The target is a bacterial PqqD family protein: MTPHDTLELSDDGFLFDHRRGASYVLNPTGVLLLKWMNQGLSQADVIHRMVETWAIDAQRASRDLAGFVQRLDNQRLLGGREN

The starting nanobody, numbered sequentially along its chain: QVQLVESGGGLVQAGGSLRLSCAASGSDFNFPTMGWYRQAPGKERELVAAIILGVTPEYADSVKGRFTISRDNAKNTVYLQMNSLKPEDTAVYYCNFRELDVRGGRIEFYDYWGKGTPVTVSS

Folding the sequences together gives this model.
């Protein structure tokens, strides 16, 4: 059985981790990324939006998005993963 | 539904190499991270390597410089090239697929696991 984990996004840009009782503040870039994901955009579509919004190339956008997801995930790892 | 099939484990002498592979099938993937964990007898399962969103590799400190993770996008297959193997690398290696889904103001994390492929490194 694979455990399920969840973060909640507030309207004002905070993420809340109910399991750990912790909250996180997103910078404006993180707010936009999550907004686009919440709209149902695919990874490719989010990358396209990043390229147009910040005038960066697709490779840079891909790495930046992976970095964002990695930071979200660092607090969610199954089996006690450490940073 | 995601199905993971691992291969490539076995017995090898210290200093040798093995290449593990994991084929993922069964669904469209949004925001996927694939990787490898290992569990030695009497120890907790630990991260070995992951390739985040198919782009950024991450490695446990104990394997940096010796192991390389890679992905074949066309086949939804992730590989772990393990060089300079040590007896301490002896474990069952598990393929992991992680999916992030964002909807309705929630970020949900899902994990899928392979059955594991044993690796034994003899001294």
């Amino acid at each position: 059985m694979t455990p399920h984990d969840t973060l909640e996004l507030s309207d004002d840009g905070f993420l809340f981790d109910h399991r750990r009782g912790a909250s996180y503040v997103l910078n404006p870039t993180g707010v936009l990324l999550l907004k686009w994901m919440n709209q149902g955009l695919s990874q490719a579509d989010v990358i396209h939006r990043m390229v147009e919004t910040w005038a960066i190339d697709a490779q840079r956008a891909s790495r930046d998005l992976a970095g964002f997801v990695q930071r979200l995930d660092n607090q969610r790892l199954l089996g006690g993963r450490e940073n | 539904q995601v199905q993971l099939v691992e291969s490539g484990g076995g017995l090898v002498q210290a200093g040798g190499s093995l290449r593990l592979s994991c084929a993922a099938s069964g669904s469209d993937f949004n925001f996927p991270t694939m990787g490898w964990y290992r569990q030695a007898p009497g120890k907790e399962r630990e991260l070995v390597a992951a390739i985040i969103l198919g782009v950024t590799p991450e490695y446990a400190d104990s394997v940096k410089g010796r192991f390389t993770i890679s992905r074949d996008n066309a086949k939804n297959t992730v590989y772990l090239q393990m060089n300079s193997l040590k007896p301490e690398d002896t474990a069952v290696y598990y393929c992991n697929f992680r999916e992030l889904d964002v909807r309705g103001g929630r970020i949900e994390f899902y994990d899928y696991w392979g059955k594991g492929t044993p690796v034994t490194v003899s001294s």

Every structure and binding effect here is a computed prediction rather than a measurement.

The first variant makes three CDR3 swaps: R106Y, I107V and E108R. Arg106 rests on the target's Thr6, and Glu108 grazes its Asp5 and Thr6. Ile107 pairs backbones with target Leu7 and nestles against Leu7, Leu15, Leu34 and Leu72. Does the binder become less sticky?

Result: No, it is predicted to become stickier, and this becomes the working design. Tyr106 covers the target's Thr6 and Glu8, Arg108 meets Pro3 and Thr6, and the smaller Val107 keeps the backbone bond and the Leu34 contact. Broader coverage of the target's N-terminal strand may outweigh the lost leucine contacts.

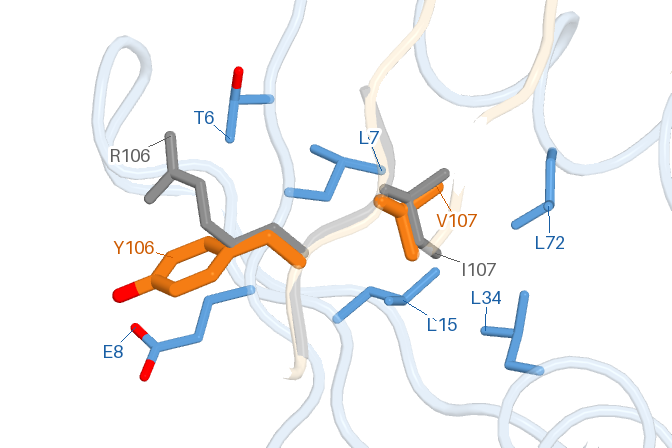
I107V and R106Y near Thr6, Leu7, Glu8 and Leu34, with old side chains gray, new ones orange and target residues blue. These views use one predicted model apiece and draw its polar contacts as dashes; the text follows the consensus of the predictions, so the two can differ.

Next come T56K, P57T and R103G. Thr56 brushes the target's Arg63 and Ala66, Pro57 has no lasting contact, and Arg103 grazes target Asn38. True or false: these swaps would impair recognition?

Result: True, and predicted recognition suffers badly. The binder can no longer be placed reliably, which such light contacts do not explain.

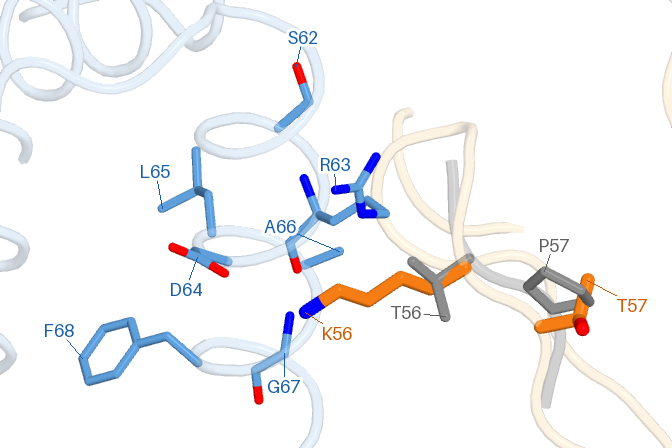
T56K and P57T overlaid on the working design's pose, near target Arg63 and Ala66.

Would E58P, V102A and D111T hurt binding? Glu58 lies against the target's Gln70, Val102 against its Met37 and Asn38, and Asp111 hydrogen-bonds to its His4.

Result: Yes, they are predicted to hurt a lot. Pro58 and Thr111 have no stable partners, and Ala102 reaches only Met37. Loosening several parts of the interface at once probably adds up.

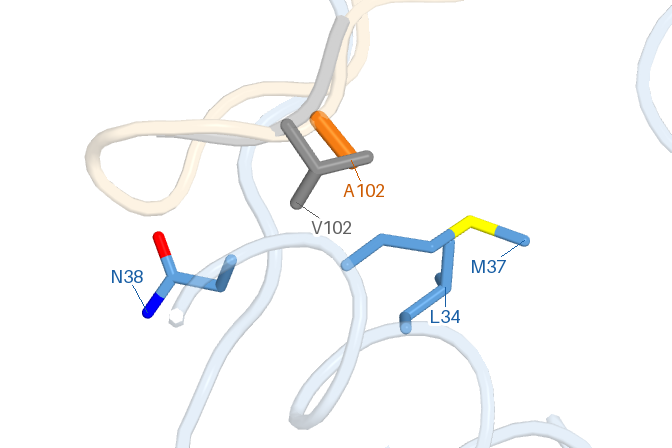
V102A beside target Leu34, Met37 and Asn38.

Say we make only T56K and R103G, changing the residues that skim the target's Arg63, Ala66 and Asn38. Gain, loss or no real change?

Result: A large predicted loss, again without a dependable binding mode, so P57T is not needed for the damage. Lysine might be repelled by target Arg63, or glycine might slacken CDR3, but neither is tested alone.

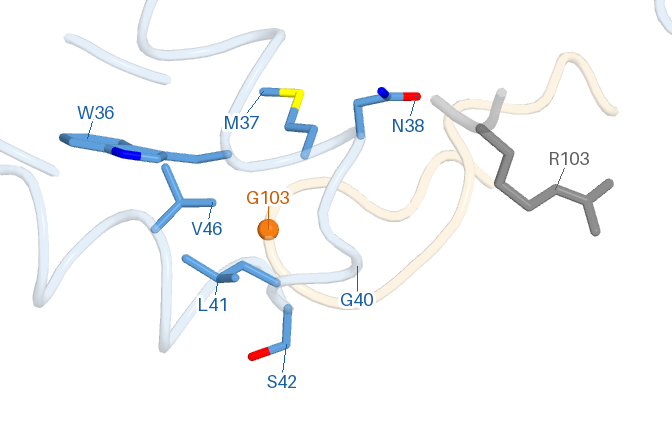
R103G overlaid on the working design's pose, near target Met37 and Asn38.

Arg98 forms a salt bridge with the target's Asp73, though close to its positive Arg76. Gly104's backbone bonds to target Asn38, and Asp111 bonds to target His4. Is a variant with R98Y, G104A and D111H worth synthesizing for tighter binding?

Result: No, it is predicted to bind far worse, and its placement is uncertain. Tyrosine cannot replace a salt bridge, which is one plausible cause.

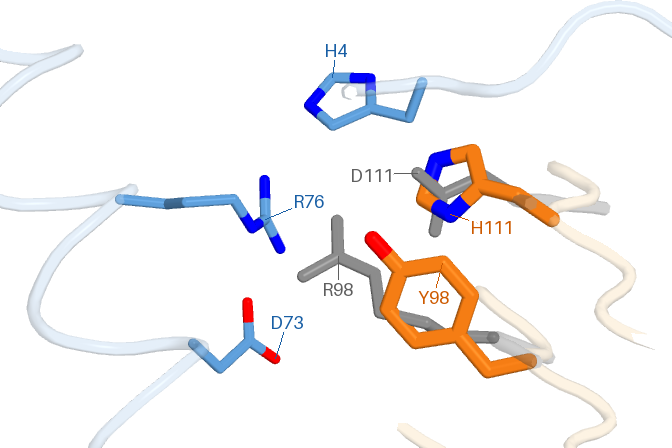
R98Y and D111H overlaid on the working design's pose, with target His4, Asp73 and Arg76.

Do F31I, R98Y and F109Y weaken binding? Phe31 sits among the target's Met37, Ser42, Gln43 and Val46, and Arg98 pairs with its Asp73. Phe109 makes backbone bonds to target His4 and Asp5 while touching Leu72 and Arg76.

Result: Yes, sharply, in the prediction, and no clear arrangement emerges. Disturbing both phenylalanine sites along with the salt bridge may remove too much support.

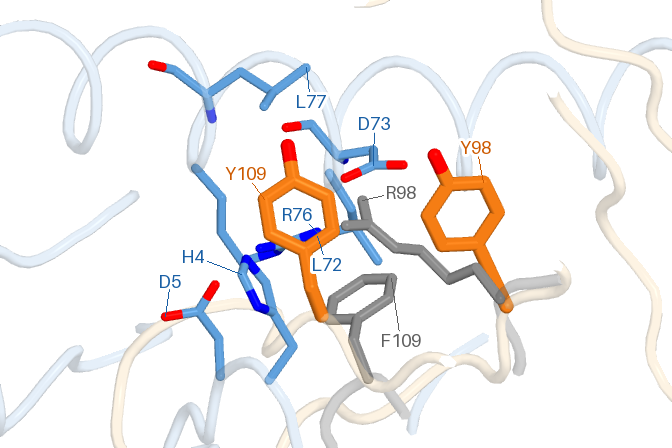
F109Y and R98Y overlaid on the working design's pose, near target Leu72, Asp73 and Arg76.

Tyr106 covers the target's Thr6 and Glu8, Tyr110 its Met1, Thr2 and Pro3, and Tyr112 its Met1. With Y106P, Y110D and Y112H, does the binder become less sticky?

Result: Yes, much less sticky by prediction. Pro106 keeps only Thr6, Asp110 just skims Met1, and His112 loses touch. The binder shifts, giving up backbone bonds to target Asn38 and His4. Broad aromatic side chains seem to help hold this stretch in place.

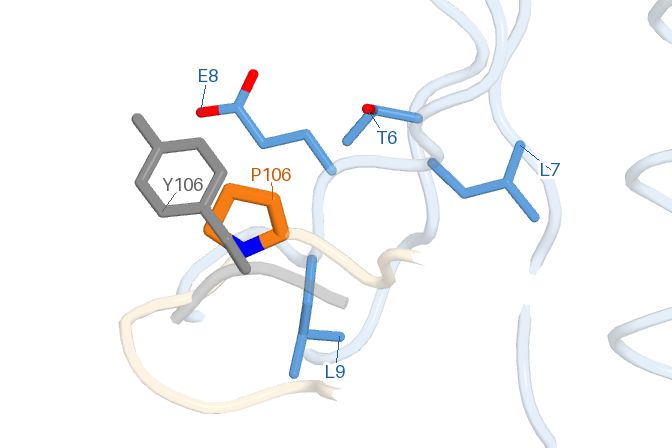
Y106P beside target Thr6, Leu7 and Glu8.

Now take P32N, P57T and E99K. Pro32 brushes the target's Gln43, while Pro57 and Glu99 make no persistent contact. True or false: recognition would be impaired?

Result: False. Predicted recognition improves, and all three swaps join the working design. None of the new residues holds the target, but binder Asn30 now meets target Ser42 and bonds to Gln43's backbone, and Phe109 settles against target Asp5. The benefit looks indirect, perhaps because losing Pro32 lets CDR1 adjust.

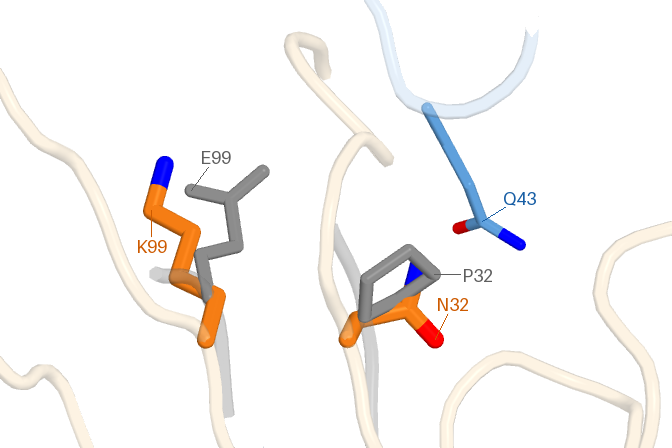
P32N and E99K, shown with target Gln43.

Asp111 now leans on the target's His4, and Tyr112 on its Met1. Would D111V and Y112F hurt how the binder sticks?

Result: No, they should help, according to the prediction, and both enter the working design. Val111 and Phe112 keep the same partners, and binder Asn30 gains contact with target Gln43. Less polar side chains may lie more comfortably against methionine and the histidine ring.

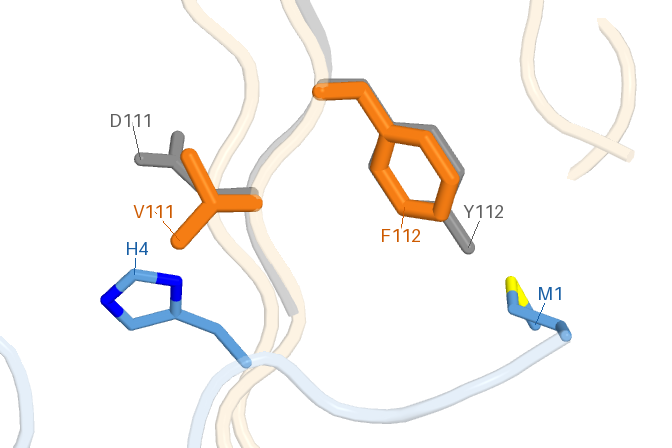
D111V and Y112F beside target Met1 and His4.

Say we introduce F31T, G105M and F109L. Phe31 fills the target's Met37 and Val46 patch and bonds to Gln43 through its backbone. Gly105's backbone bonds to target Leu9 and Asn38. Phe109 pairs backbones with target His4 and Asp5 and contacts Asp5, Leu7 and Leu72. Gain, loss or no real change?

Result: A heavy predicted loss, with no trustworthy placement. Smaller residues may underfill the phenylalanine sites, and methionine may crowd the glycine's turn.

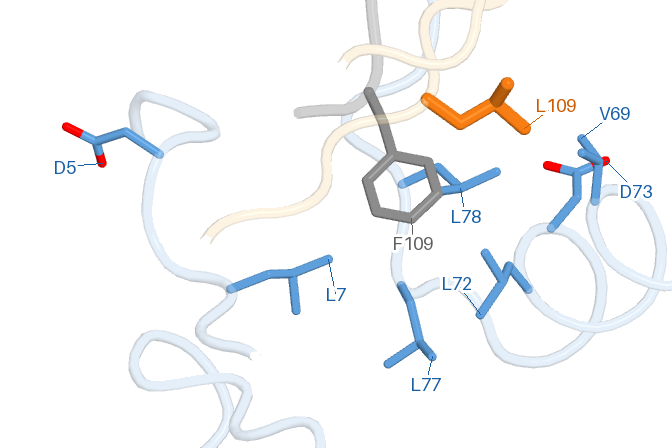
F109L near target Asp5, Leu7 and Leu72.

Is a variant with F31R, T56I and F109P worth making? It replaces the rings lying against the target's Met37 and Val46 and its Leu7 and Leu72, plus the threonine grazing its Arg63 and Ala66.

Result: No, predicted binding is far worse, and the complex is ill-defined. Arginine brings charge to a greasy patch, and proline lacks the backbone NH used in strand pairing, so either could be responsible.

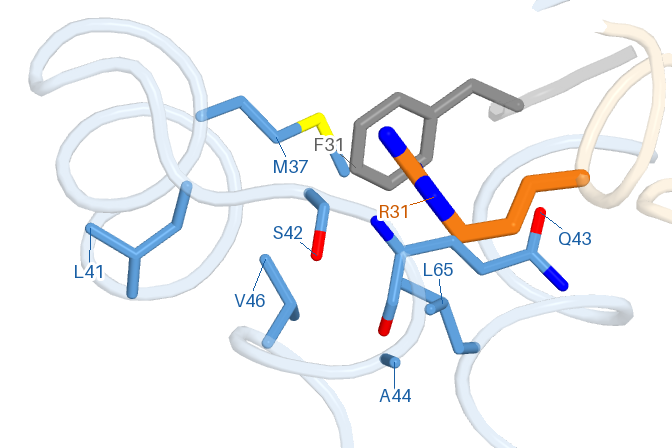
F31R overlaid on the working design's pose, among target Met37, Gln43 and Val46.

Leu53 bonds through its backbone to the target's Gln43 and also contacts Leu65, Ala66 and Val69. Phe109 lies on target Leu7 and Leu72, and Phe112 on target Met1. Do L53P, F109L and F112K weaken binding?

Result: Yes, the predicted weakening is large. Pro53 loses the backbone bond and only brushes the target, and Lys112 hardly reaches Met1. Leu109 keeps its backbone bonds but trades the leucines for target Asp73. Strand pairing apparently cannot make up for so much lost hydrophobic contact.

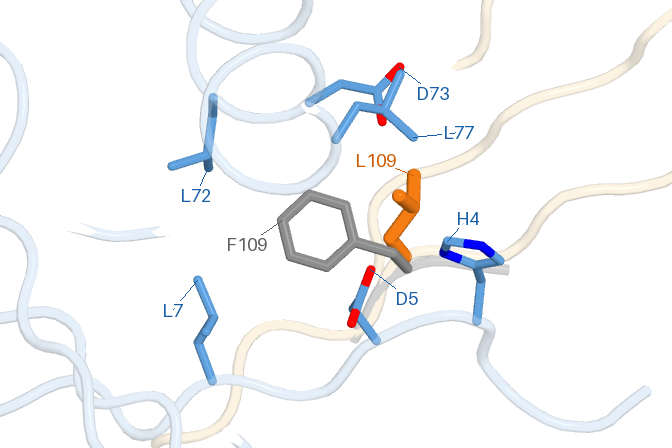
F109L with target His4, Asp5, Leu7, Leu72 and Asp73.

With V102L, G104T and F109R, does the binder become less sticky? Val102 touches the target's Met37 and Asn38, Gly104 bonds to that Asn38, and Phe109 holds the target's N-terminal strand and Leu72.

Result: Yes, far less sticky in the model. Leu102 moves toward target Leu34, and Thr104 keeps its backbone bond. Arg109 gains a salt bridge to target Asp73 but gives up the strand pairing and both leucines, probably a poor exchange.

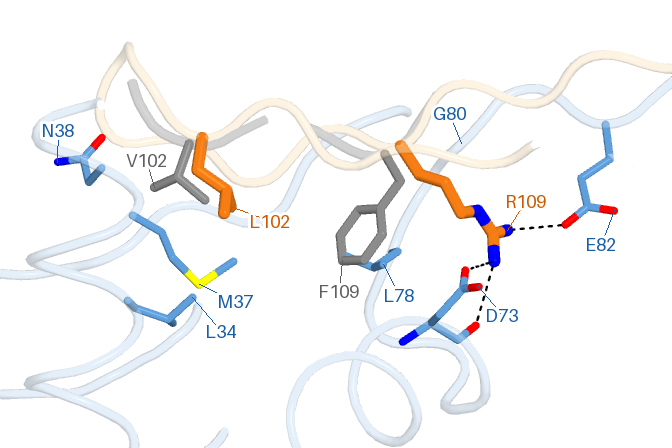
F109R and V102L with target Leu34, Met37, Asp73 and Leu78.

Consider R98H, V102L and V111Q. Arg98 pairs with the target's Asp73, Val102 touches its Met37 and Asn38, and Val111 its His4. True or false: recognition would be impaired?

Result: True, and severely so by prediction. His98 offers Asp73 a hydrogen bond instead of a salt bridge, while Gln111 stays on His4. Leu102 again trades Asn38 for Leu34, and binder Leu100 again loses contact with target Met37. Both the weaker charge pairing and the added bulk are suspects.

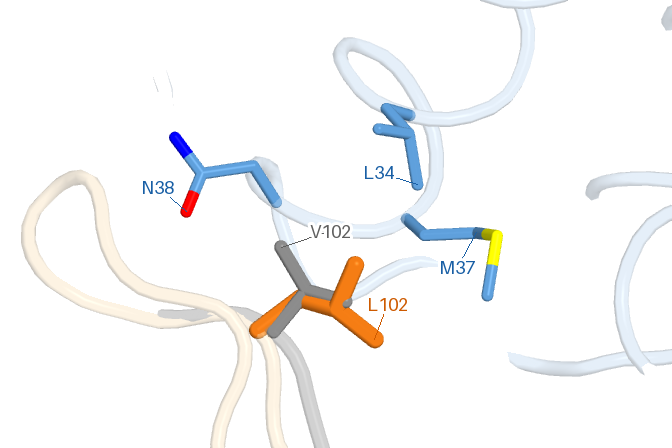
V102L beside target Leu34, Met37 and Asn38.

Would F31I, R98T and G104R hurt binding? The original residues supply the ring on the target's Met37 and Val46, the salt bridge to its Asp73 and a backbone bond to its Asn38.

Result: Yes, the predicted harm is large, and no convincing complex forms. Threonine is short and uncharged, isoleucine lacks the flat ring, and arginine may strain the turn, so the blame cannot be assigned.

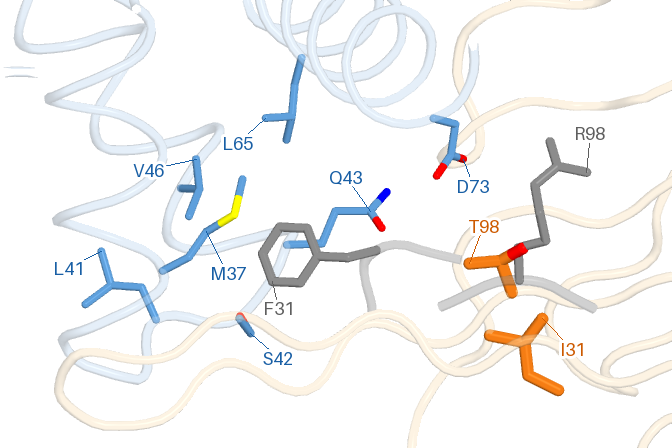
F31I and R98T overlaid on the working design's pose, with target Met37, Val46 and Asp73.

Say we engineer N30F and I52L. Asn30 touches the target's Ser42 and Gln43, bonding to the latter's backbone, and Ile52 lies on its Ala66 and Gln70. Gain, loss or no real change?

Result: A predicted loss, clear though not drastic. Phe30 has no side-chain group for that bond and merely skims Ser42, while Leu52 keeps only Gln70. Polarity at one site and shape at the other probably matter.

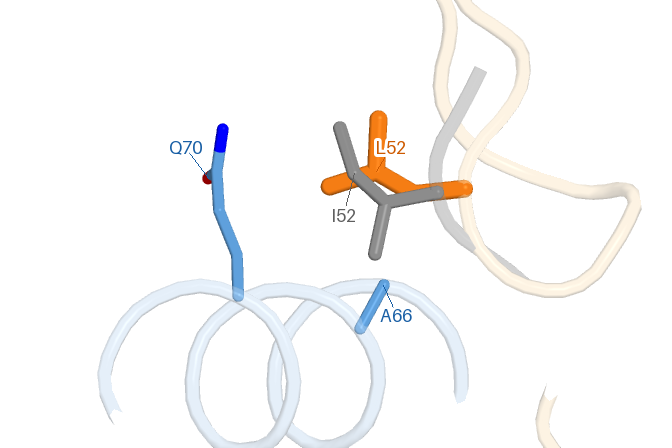
I52L beside target Ala66 and Gln70.

Asn30 holds the target's Ser42 and Gln43, Arg108 rests on its Pro3, and Tyr110 spans Met1 to Pro3. Is a variant with N30Y, R108N and Y110Q worth synthesizing?

Result: No, it is expected to bind far worse, and where it would sit is unclear. Tyrosine may be too large to reproduce Asn30's bond, while the other swaps likely leave the target's N-terminus less covered.

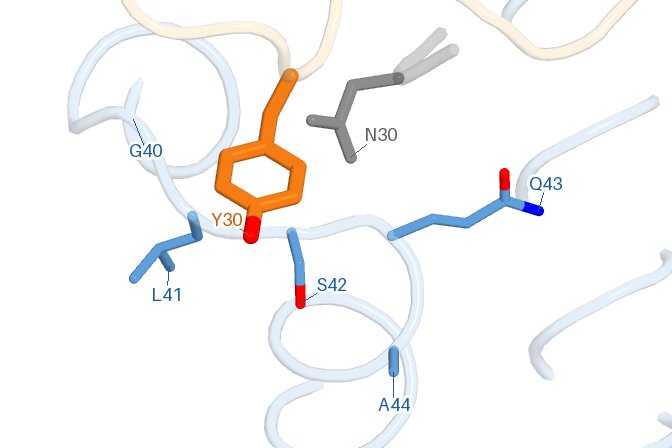
N30Y near target Ser42 and Gln43.

Do L53Y, G105R and Y110L weaken binding? Leu53 sits among the target's Gln43, Leu65, Ala66 and Val69, Gly105 bonds to its Leu9 and Asn38, and Tyr110 covers Met1 to Pro3.

Result: Yes, greatly, in the prediction. Tyr53 gains a hydrogen bond to target Asp73, and Arg105 a salt bridge to target Glu8. However, Tyr53 leaves Leu65, Arg105 drops the Asn38 bond, Leu110 disengages, and binder Ile52 and Val55 lose contacts. The new polar bonds seem not to repay the disturbed fit.

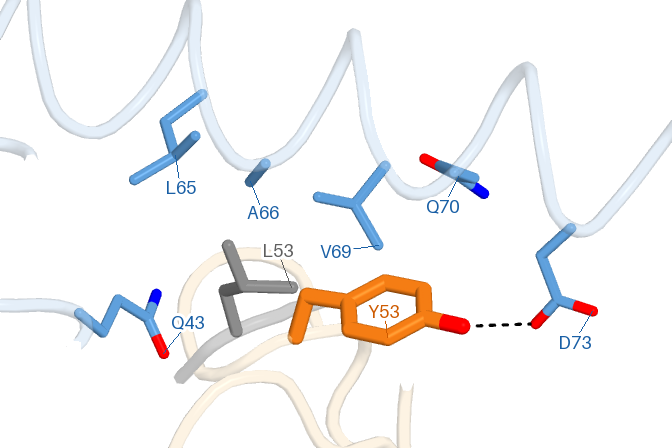
L53Y among target Gln43, Leu65, Val69, Gln70 and Asp73.

Glu58 hydrogen-bonds to the target's Gln70, and Val107 pairs backbones with its Leu7 while touching Leu34. With E58N and V107F, does the binder become less sticky?

Result: Yes, predicted stickiness falls steeply. The shorter Asn58 only grazes Gln70. Phe107 adds side-chain contact with Leu7, but binder Phe109 loses its backbone bonds to target His4 and Asp5. The bulky ring may be prying the paired strands apart.

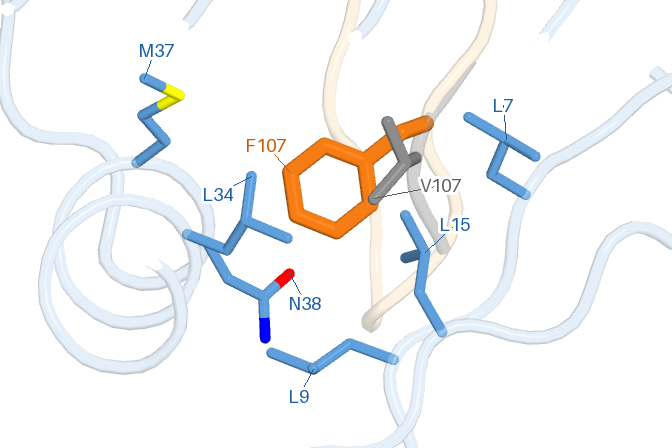
V107F among target Leu7, Leu15 and Leu34.

The best design overall carries P32N, P57T, E99K, R106Y, I107V, E108R, D111V and Y112F. It is predicted to bind far better than the starting nanobody, with a confidently modelled interface.

Its sequence is: QVQLVESGGGLVQAGGSLRLSCAASGSDFNFNTMGWYRQAPGKERELVAAIILGVTTEYADSVKGRFTISRDNAKNTVYLQMNSLKPEDTAVYYCNFRKLDVRGGYVRFYVFWGKGTPVTVSS

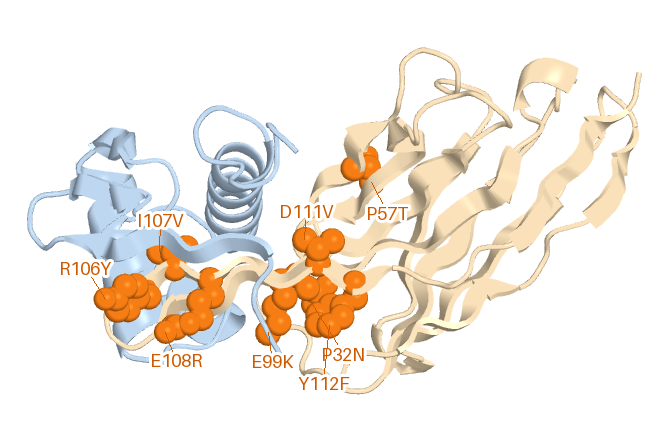
The final complex, with the target pale blue, the binder pale orange and side chains that differ from the start as orange spheres.

So what does this target want? Swaps always came in groups, so single-position preferences are inferences. The predictions favor a CDR3 that runs along the target's N-terminal strand, with backbone bonds from Gly105, Val107 and Phe109. They favor a compact hydrophobic residue at binder position 107 and phenylalanine at 109, against target Leu7 and Leu72. Tyr106, Arg108, Tyr110, Val111 and Phe112 cover the target from Met1 to Glu8, with nonpolar side chains preferred at the last two positions.

On the target's helices, the predictions favor Phe31 against Met37 and Val46, Ile52 and Leu53 around Ala66, and Val102 beside Met37. The polar partners to keep are binder Asn30 for target Gln43, Glu58 for Gln70 and Arg98 for Asp73, along with the glycines at 104 and 105 that bond to Asn38.

The predictions argue against prolines at contact positions, extra bulk at 102, 104, 105 or 107, and new salt bridges bought at the cost of backbone bonds or hydrophobic fit. Even lightly touching residues deserve care, since changing Thr56 and Arg103 together is enough to lose the modelled binding mode.